A lone tyrosine, on a loop beside several strands, marks this site on an archaeal translation initiation factor 5A-like N-terminal domain-containing protein. The binder is an antibody Fv, numbered sequentially along each chain. All structures and binding effects here are computed, and none is measured.

Target sequence: MKKSAKEIKKDDEILVAGKKCKVLGIEISDIGKHGKSKVRLELLTPENEKLVIIRPDDYPFEVV

Starting antibody: VH: EVQLVQSGAEVKKPGASVKVSCKASGYTSTFGFIHWVRQAPGQGLEWIGYIDPGSGKTTYRRKFQGRVTMTADTSTSTVYMELSSLRSEDTAVYYCARPDVILSDFFYLFYWGQGTLVTVSS VL: DVQVTQSPSSLSASVGDRVTITCRSSQSLQYSPDFDLLSWYLHKPGKAPQLLIYEASIRASGVPDRFSGSGSGTDFTLTISSLQPEDFATYYCQQSRELPLTFGQGTKVEIK

Structure prediction before any mutation:
């Protein structure tokens, strides 16, 4: 099932570069100049590391 | 800042093996994939495969299956590509490259090593 | 395997010219609506390739505004709006829709 980045919720499990990560936090920023807003996701990797990623708000994630 | 630094040029005879290293800096997580791409003289770019340094899992292009082995040493942030049974057509510049997982899940190669020339001649 | 084919194979142009390079894929590169898995690289002799455009139209960090990407599905275009002397290079498109990753054969841009 796919969701856009702006639809992702805390505790969702999403594929990031083919690995299942748990969403720990979400922050949506205001739109930059002439661009789309960005979604900042804090993730827990399978290795139990924190990873921060940034995607456009319409970025398609695979929700597992 | 992400940097990929490769080992130096190699000269090999047909039938030998070569092992090229690629050390990552500025990005110390085991998350993400390291790809290898080569360019033979007068030719375009050719993808060889990738390794997930965290798990050691590899995927190789079919033509290299059985001749290529990729390994990772996460304690030194280094991956290796070994190509065996070398032939003259394996003469190429070999690049390691990686996506930027912060920006995309897909295999767009944002960061490239400087390249390692491998020459196979008798 | 997905094949990508570039046109032209080479071209000569003057500084200030608008340059257009096309890339055609044997299969659709669309992952989802308005989301196509194609990138463009610049490659100069003796240097590593440099990513210019990813996701068909997104300019990589530090890439000048004169470079733009467009297209969808099977047909893609790289445009250099005003060619500069440093743009002399070979350009490659790359599909990321399926493994193996595949590159176009390259387009050599020569400055007159």
């Amino acid at each position: 099932m796919k969701k856009s980045a702006k639809e992702i919720k805390k505790d969702d499990e999403i594929l990031v570069a083919g690995k299942k990560c748990k969403v720990l936090g979400i922050e949506i920023s205001d739109i930059g100049k002439h661009g789309k807003s960005k979604v900042r996701l804090e993730l827990l990797t399978p290795e139990n590391e924190k990873l921060v990623i940034i995607r456009p708000d319409d970025y398609p994630f695979e929700v597992v | 800042e992400v940097q990929l630094v490769q080992s130096g040029a190699e000269v090999k005879k047909p039938g030998a093996s070569v092992k090229v290293s690629c050390k990552a800096s500025g990005y110390t997580s085991t998350f993400g994939f390291i790809h290898w791409v080569r360019q033979a003289p007068g030719q375009g770019l050719e993808w060889i495969g990738y390794i997930d340094p965290g798990s050691g899992k590899t995927t190789y292009r079919r033509k290299f299956q059985g001749r290529v082995t990729m390994t990772a040493d996460t304690s030194t942030s280094t991956v290796y590509m070994e190509l065996s049974s070398l032939r003259s057509e394996d003469t190429a510049v070999y690049y390691c490259a990686r996506p930027d997982v912060i920006l995309s899940d897909f295999f767009y190669l944002f960061y490239w090593g400087q390249g390692t020339l491998v020459t196979v001649s008798s | 395997d997905v094949q990508v084919t570039q046109s032209p194979s080479s071209l000569s142009a003057s500084v200030g010219d608008r340059v257009t390079i096309t890339c055609r894929s044997s299969q659709s590169l669309q992952y989802s609506p308005d989301f196509d898995l194609l990138s463009w690289y610049l490659h100069k002799p003796g240097k590593a390739p440099q990513l210019l455009i990813y996701e068909a139209s997104i300019r990589a960090s530090g890439v000048p505004d004169r470079f733009s990407g467009s297209g969808s599905g099977t047909d893609f275009t790289l445009t250099i709006s005003s060619l500069q002397p440093e743009d002399f290079a070979t350009y490659y498109c790359q599909q990321s829709r399926e493994l193996p990753l595949t590159f176009g054969q390259g387009t050599k841009v020569e400055i007159k």

## Heavy F33→Y

The first mutant, heavy F33→Y, leaves predicted binding about level. Phenylalanine rests against target A17, whereas tyrosine hydrogen-bonds to that residue's backbone. Heavy T30 gains a hydrogen bond to target E49, but heavy D105 and F106 lose contacts with target Y59, so the effects may cancel. The parent sequence stays.

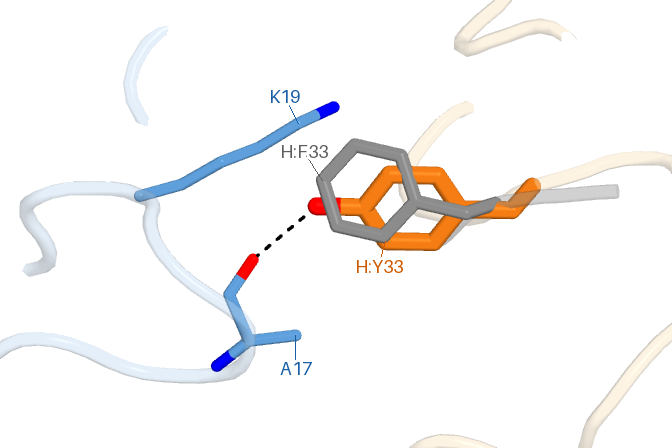
Heavy F33→Y, with the old side chain gray, the new one orange, and target A17 and K19 blue. Each close-up shows one of several predicted models, with close polar atoms joined by dashes; the discussion ignores those that don't recur across predictions.

## Heavy F31→L, I102→P and L103→G

Combining heavy F31→L, I102→P and L103→G brings a large predicted loss. In the parent sequence, heavy F31 lies across target V16, K19, C21, T45 and L51, while the heavy I102 backbone hydrogen-bonds to target I54 and R55. Leucine may cover less surface and proline may distort the loop, but the mutant cannot be placed reliably.

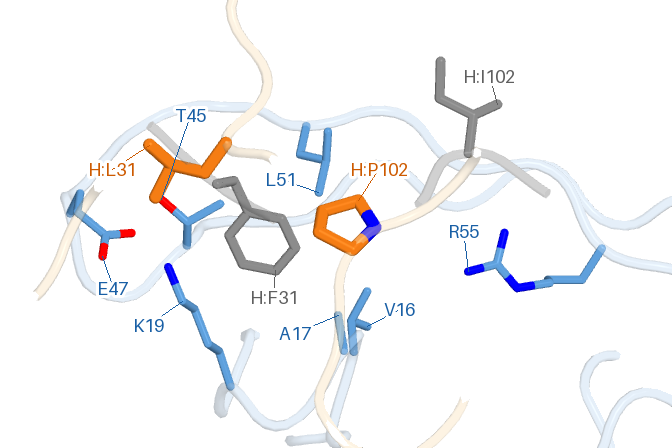
Heavy F31→L and I102→P overlaid on the parent pose, near target V16, L51 and R55.

## Heavy F31→M and D105→W, light Y31→M

Heavy F31→M and D105→W with light Y31→M give a large predicted loss. The swaps remove the heavy F31 ring, the heavy D105 salt bridge to target R55, and the light Y31 ring against target K2 and P60. No dependable pose emerges, and any of the three could be responsible.

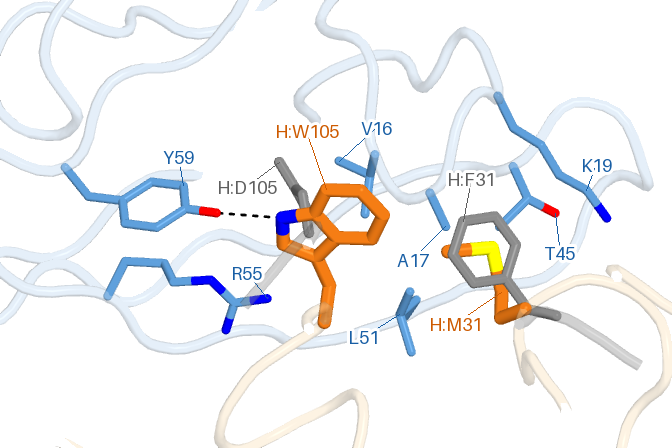
Heavy F31→M and D105→W beside target V16, L51, R55 and Y59.

## Heavy V101→K

With heavy V101→K comes a predicted loss. This CDR-H3 valine hydrogen-bonds through its backbone to target R55. Lysine could in principle keep that bond, but its length and positive charge may fit poorly near the arginine. The mutant's placement is uncertain.

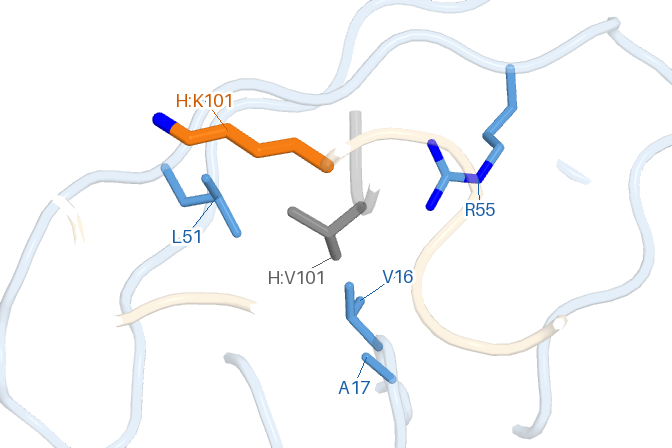
Heavy V101→K on the parent pose, with target V16, L51 and R55.

## Heavy D105→K

Reversing a charge with heavy D105→K causes a large predicted loss. The aspartate pairs with target R55, touches V16, and hydrogen-bonds to Y59 and the A17 backbone. There is no trustworthy pose for lysine, which plausibly crowds this spot and repels the arginine.

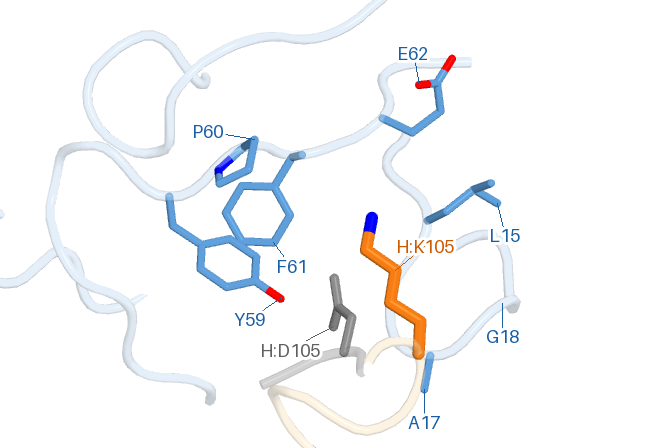
Heavy D105→K superimposed on the parent pose, near target A17, Y59 and F61.

## Heavy F31→W, G32→E and V101→W

The mutant carrying heavy F31→W, G32→E and V101→W shows a predicted loss. Heavy G32 only grazes target K19, but heavy F31 packs broadly and V101 bonds to target R55. Two tryptophans may be too bulky, although an unsettled pose leaves the cause open.

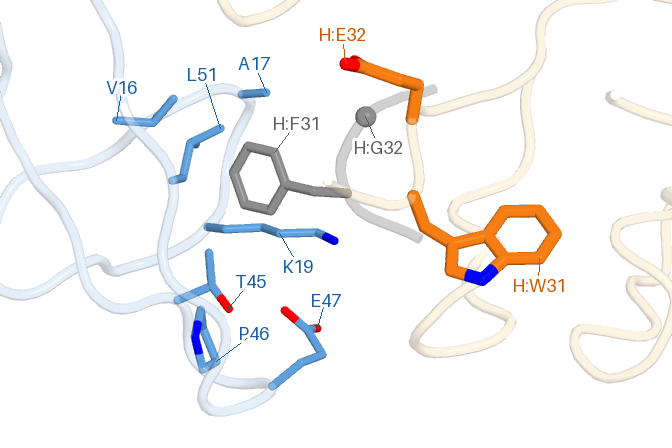
Heavy F31→W and G32→E near target K19, T45 and L51.

## Heavy S29→G and T30→E, light Y31→D

Together, heavy S29→G, heavy T30→E and light Y31→D produce a large predicted loss. The two heavy residues have little contact to lose, whereas light Y31 leans on target K2 and P60. Its missing ring is a reasonable suspect, but the swap is not isolated and the new contacts are unclear.

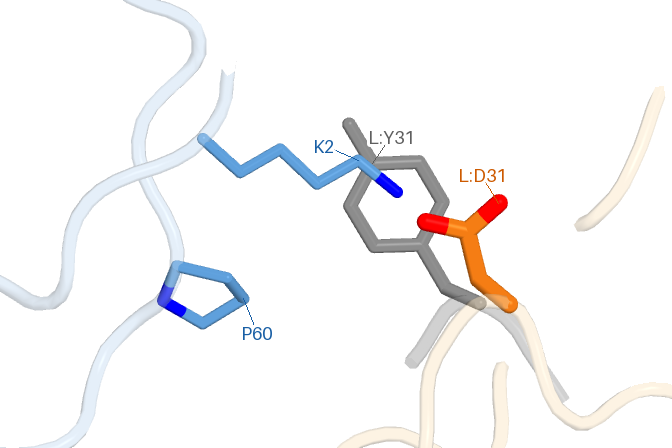
Light Y31→D laid onto the parent pose, beside target K2 and P60.

## Heavy P53→L

Heavy P53→L yields a predicted gain and enters the parent sequence. Neither residue touches the target steadily, so the effect is probably indirect, perhaps through relaxing proline's constraint on CDR-H2. Elsewhere, heavy T30 gains a hydrogen bond to target E49 and light F35 meets target D58, while light Y31 loses its backbone bond to target K2.

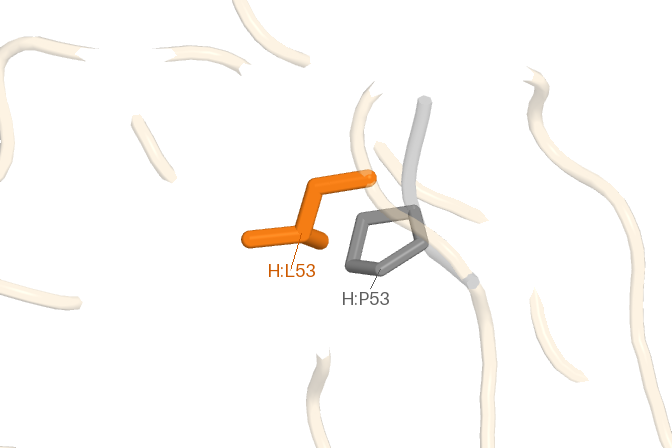
Heavy P53→L, with no target residue near enough to draw.

## Heavy D105→T

The swap heavy D105→T delivers a predicted gain and is carried forward. Threonine gives up the salt bridge to target R55, yet nestles against V16 and F61, bonds backbone to backbone with A17, and hydrogen-bonds to Y59. Its compact, partly nonpolar side chain seems to suit these hydrophobic neighbours, and a negative charge is evidently optional.

Heavy F107 also reaches target A17, and light Y31 bonds to the target E62 backbone, although heavy I102 loses its bond to target I54.

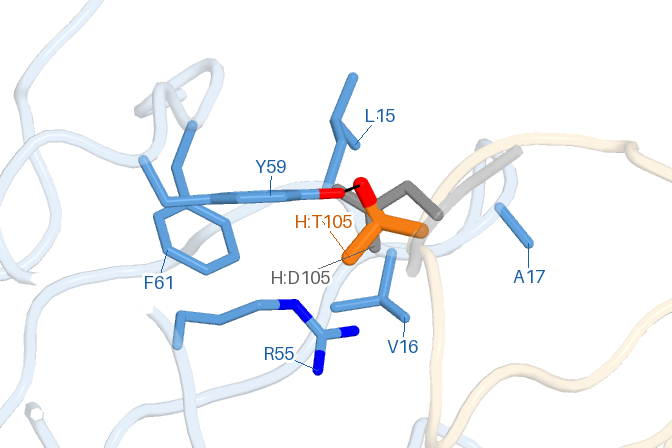
Heavy D105→T among target V16, A17, R55, Y59 and F61.

## Light Y31→F

Light Y31→F results in a large predicted loss. In the parent sequence, this tyrosine sits against target K2 and P60 and hydrogen-bonds to the E62 backbone. Phenylalanine lacks only the hydroxyl yet finds no convincing pose, suggesting that the polar tip helps anchor CDR-L1.

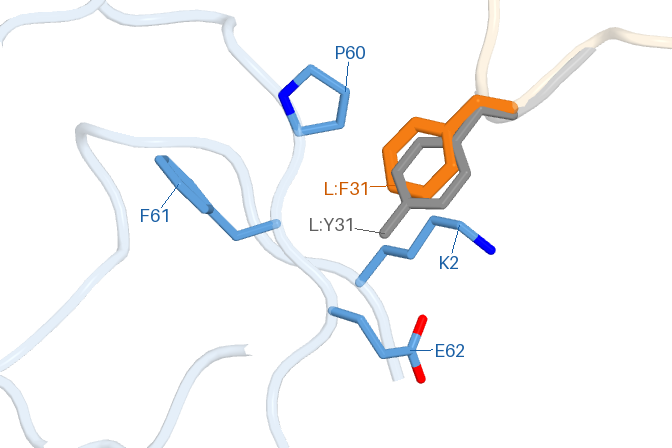
Light Y31→F on the parent pose, near target K2, P60 and E62.

## Heavy I102→T and Y108→F, light S96→A

Heavy I102→T, heavy Y108→F and light S96→A make a predicted gain, and all three join the parent sequence. Threonine keeps the backbone bond to target R55, while the other two positions have no steady target contact before or after. Heavy V101 now presses against target V16 and L51, and light E55 against target Y59, though heavy T105 loses one hydrogen bond to that tyrosine. The added packing may explain the gain, but no single swap can be credited.

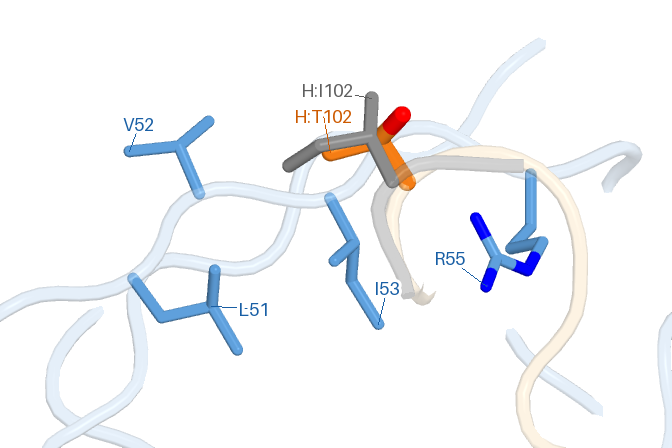
Heavy I102→T beside target L51, V52, I53 and R55.

## Heavy G54→H

For heavy G54→H, the outcome is a large predicted loss. Glycine hardly reaches target E47, while histidine contacts and hydrogen-bonds to it, and CDR-H3 adds contacts too. However, heavy F31 loses its packing with target C21, as do heavy F33 and D52 with target K19. That packing may be worth more than the new bonds.

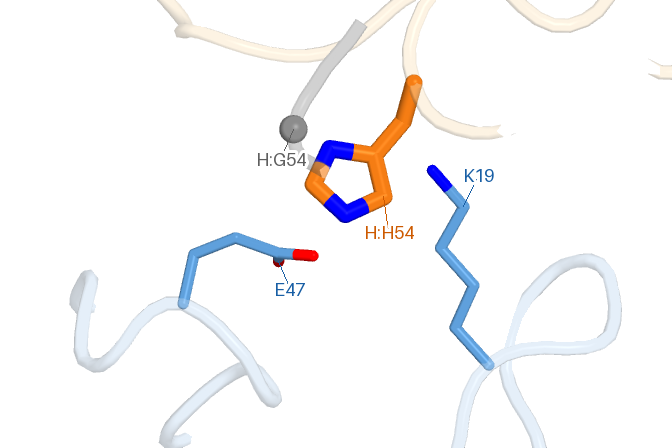
Heavy G54→H next to target K19 and E47.

## Heavy F33→M, T102→P and F106→N

Introducing heavy F33→M, T102→P and F106→N leads to a large predicted loss. Heavy F33 normally covers target A17 and K19, heavy T102 bonds to target R55, and heavy F106 brushes target Y59. Both mutants with proline at heavy 102 lack a clear pose, hinting at backbone strain, but both carry other swaps.

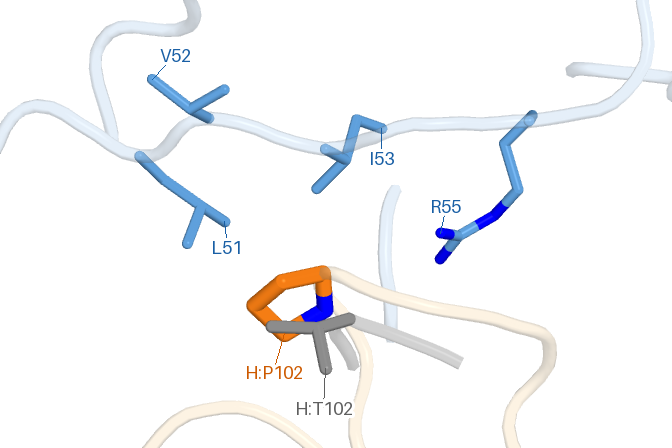
Heavy T102→P near target L51, I53 and R55.

## Heavy L103→E

Heavy L103→E makes no appreciable difference to predicted binding and is not kept. Leucine skims target R55, and glutamate only skims R55 and Y59, forming no salt bridge. Heavy S29 picks up a hydrogen bond to target E49 without evident benefit. An opposite charge nearby does not guarantee a useful pair.

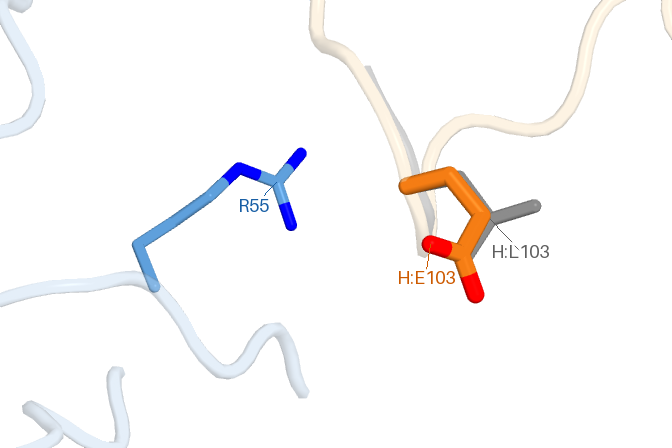
Heavy L103→E beside target R55.

## Heavy F31→W, light Y31→D and E55→L

Heavy F31→W plus light Y31→D and E55→L incurs a large predicted loss. The swaps alter three contact points: heavy F31 on the patch around target V16, light Y31 at target K2, P60 and E62, and light E55 at target Y59. With the binding arrangement unresolved, their effects cannot be separated.

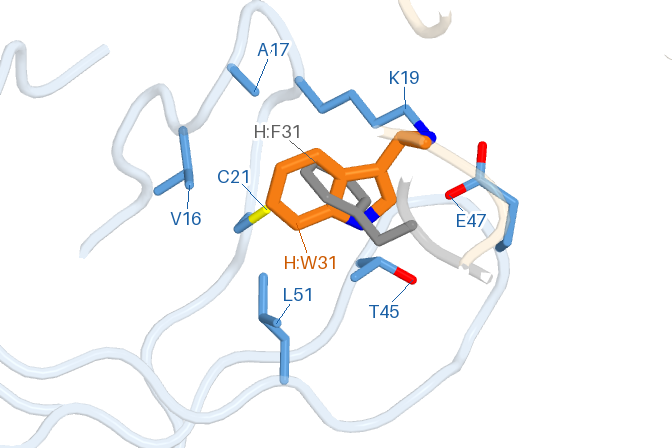
Heavy F31→W among target V16, K19, C21, T45 and L51.

## Light E55→F

On its own, light E55→F gives a large predicted loss. Glutamate both touches and hydrogen-bonds to target Y59, whereas phenylalanine only touches it. Light F35 gains contact with target D58, but heavy V101 loses target V16. The target tyrosine appears to prefer a hydrogen-bond acceptor here to another ring.

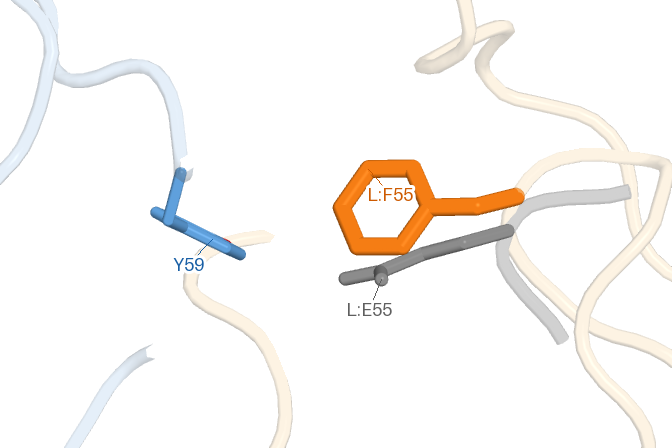
Light E55→F beside target Y59.

## Heavy F106→D, light Y31→D and S32→M

From heavy F106→D with light Y31→D and S32→M comes a large predicted loss. Heavy F106 has only a glancing contact with target Y59, but light Y31 and S32 both lie against target P60. Disturbing that pair could explain the result, though the mutant has no reliable pose to confirm it.

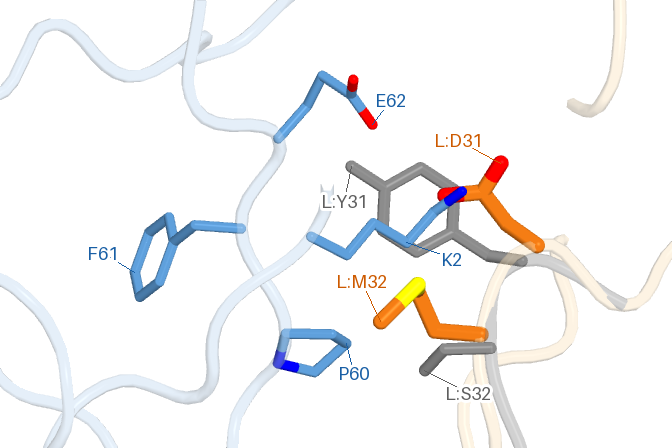
Light Y31→D and S32→M overlaid on the parent pose, near target K2, P60 and E62.

## What the target wants

The best design carries heavy P53→L, I102→T, D105→T and Y108→F with light S96→A. It shows a large predicted gain over the start and a confidently modelled interface.

Final antibody: VH: EVQLVQSGAEVKKPGASVKVSCKASGYTSTFGFIHWVRQAPGQGLEWIGYIDLGSGKTTYRRKFQGRVTMTADTSTSTVYMELSSLRSEDTAVYYCARPDVTLSTFFFLFYWGQGTLVTVSS VL: DVQVTQSPSSLSASVGDRVTITCRSSQSLQYSPDFDLLSWYLHKPGKAPQLLIYEASIRASGVPDRFSGSGSGTDFTLTISSLQPEDFATYYCQQARELPLTFGQGTKVEIK

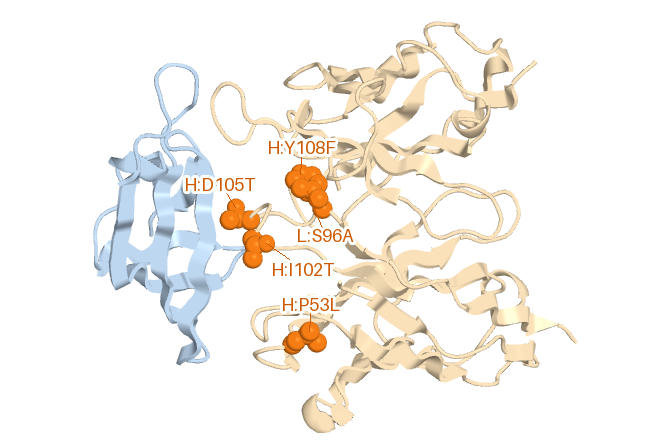
The final complex, with the target pale blue, the binder pale orange and the changed side chains as orange spheres.

The predictions favor a compact residue at heavy 105, where threonine fits against target V16 and F61 and makes backbone bonds to A17 and Y59. Nearby, they favor modest side chains at heavy 101 and 102, whose backbones hold target R55. Phenylalanine at heavy 31 covers the patch around target V16 and L51, although it is never swapped alone. An aromatic ring at heavy 33 and aspartate at heavy 52 engage target A17 and K19, and leucine is preferred to proline at heavy 53 despite making no steady contact.

On the light chain, the predictions favor residues that both pack and hydrogen-bond: tyrosine at 31 for target K2, P60 and E62, and glutamate at 55 for target Y59. Light F35 adds a ring against target Y59 and P60.

They disfavor lysine at heavy 101 or 105, histidine in place of heavy G54, and phenylalanine at light 31 or 55. Proline at heavy 102 and tryptophan at heavy 31 also look risky, though that evidence comes only from combined swaps.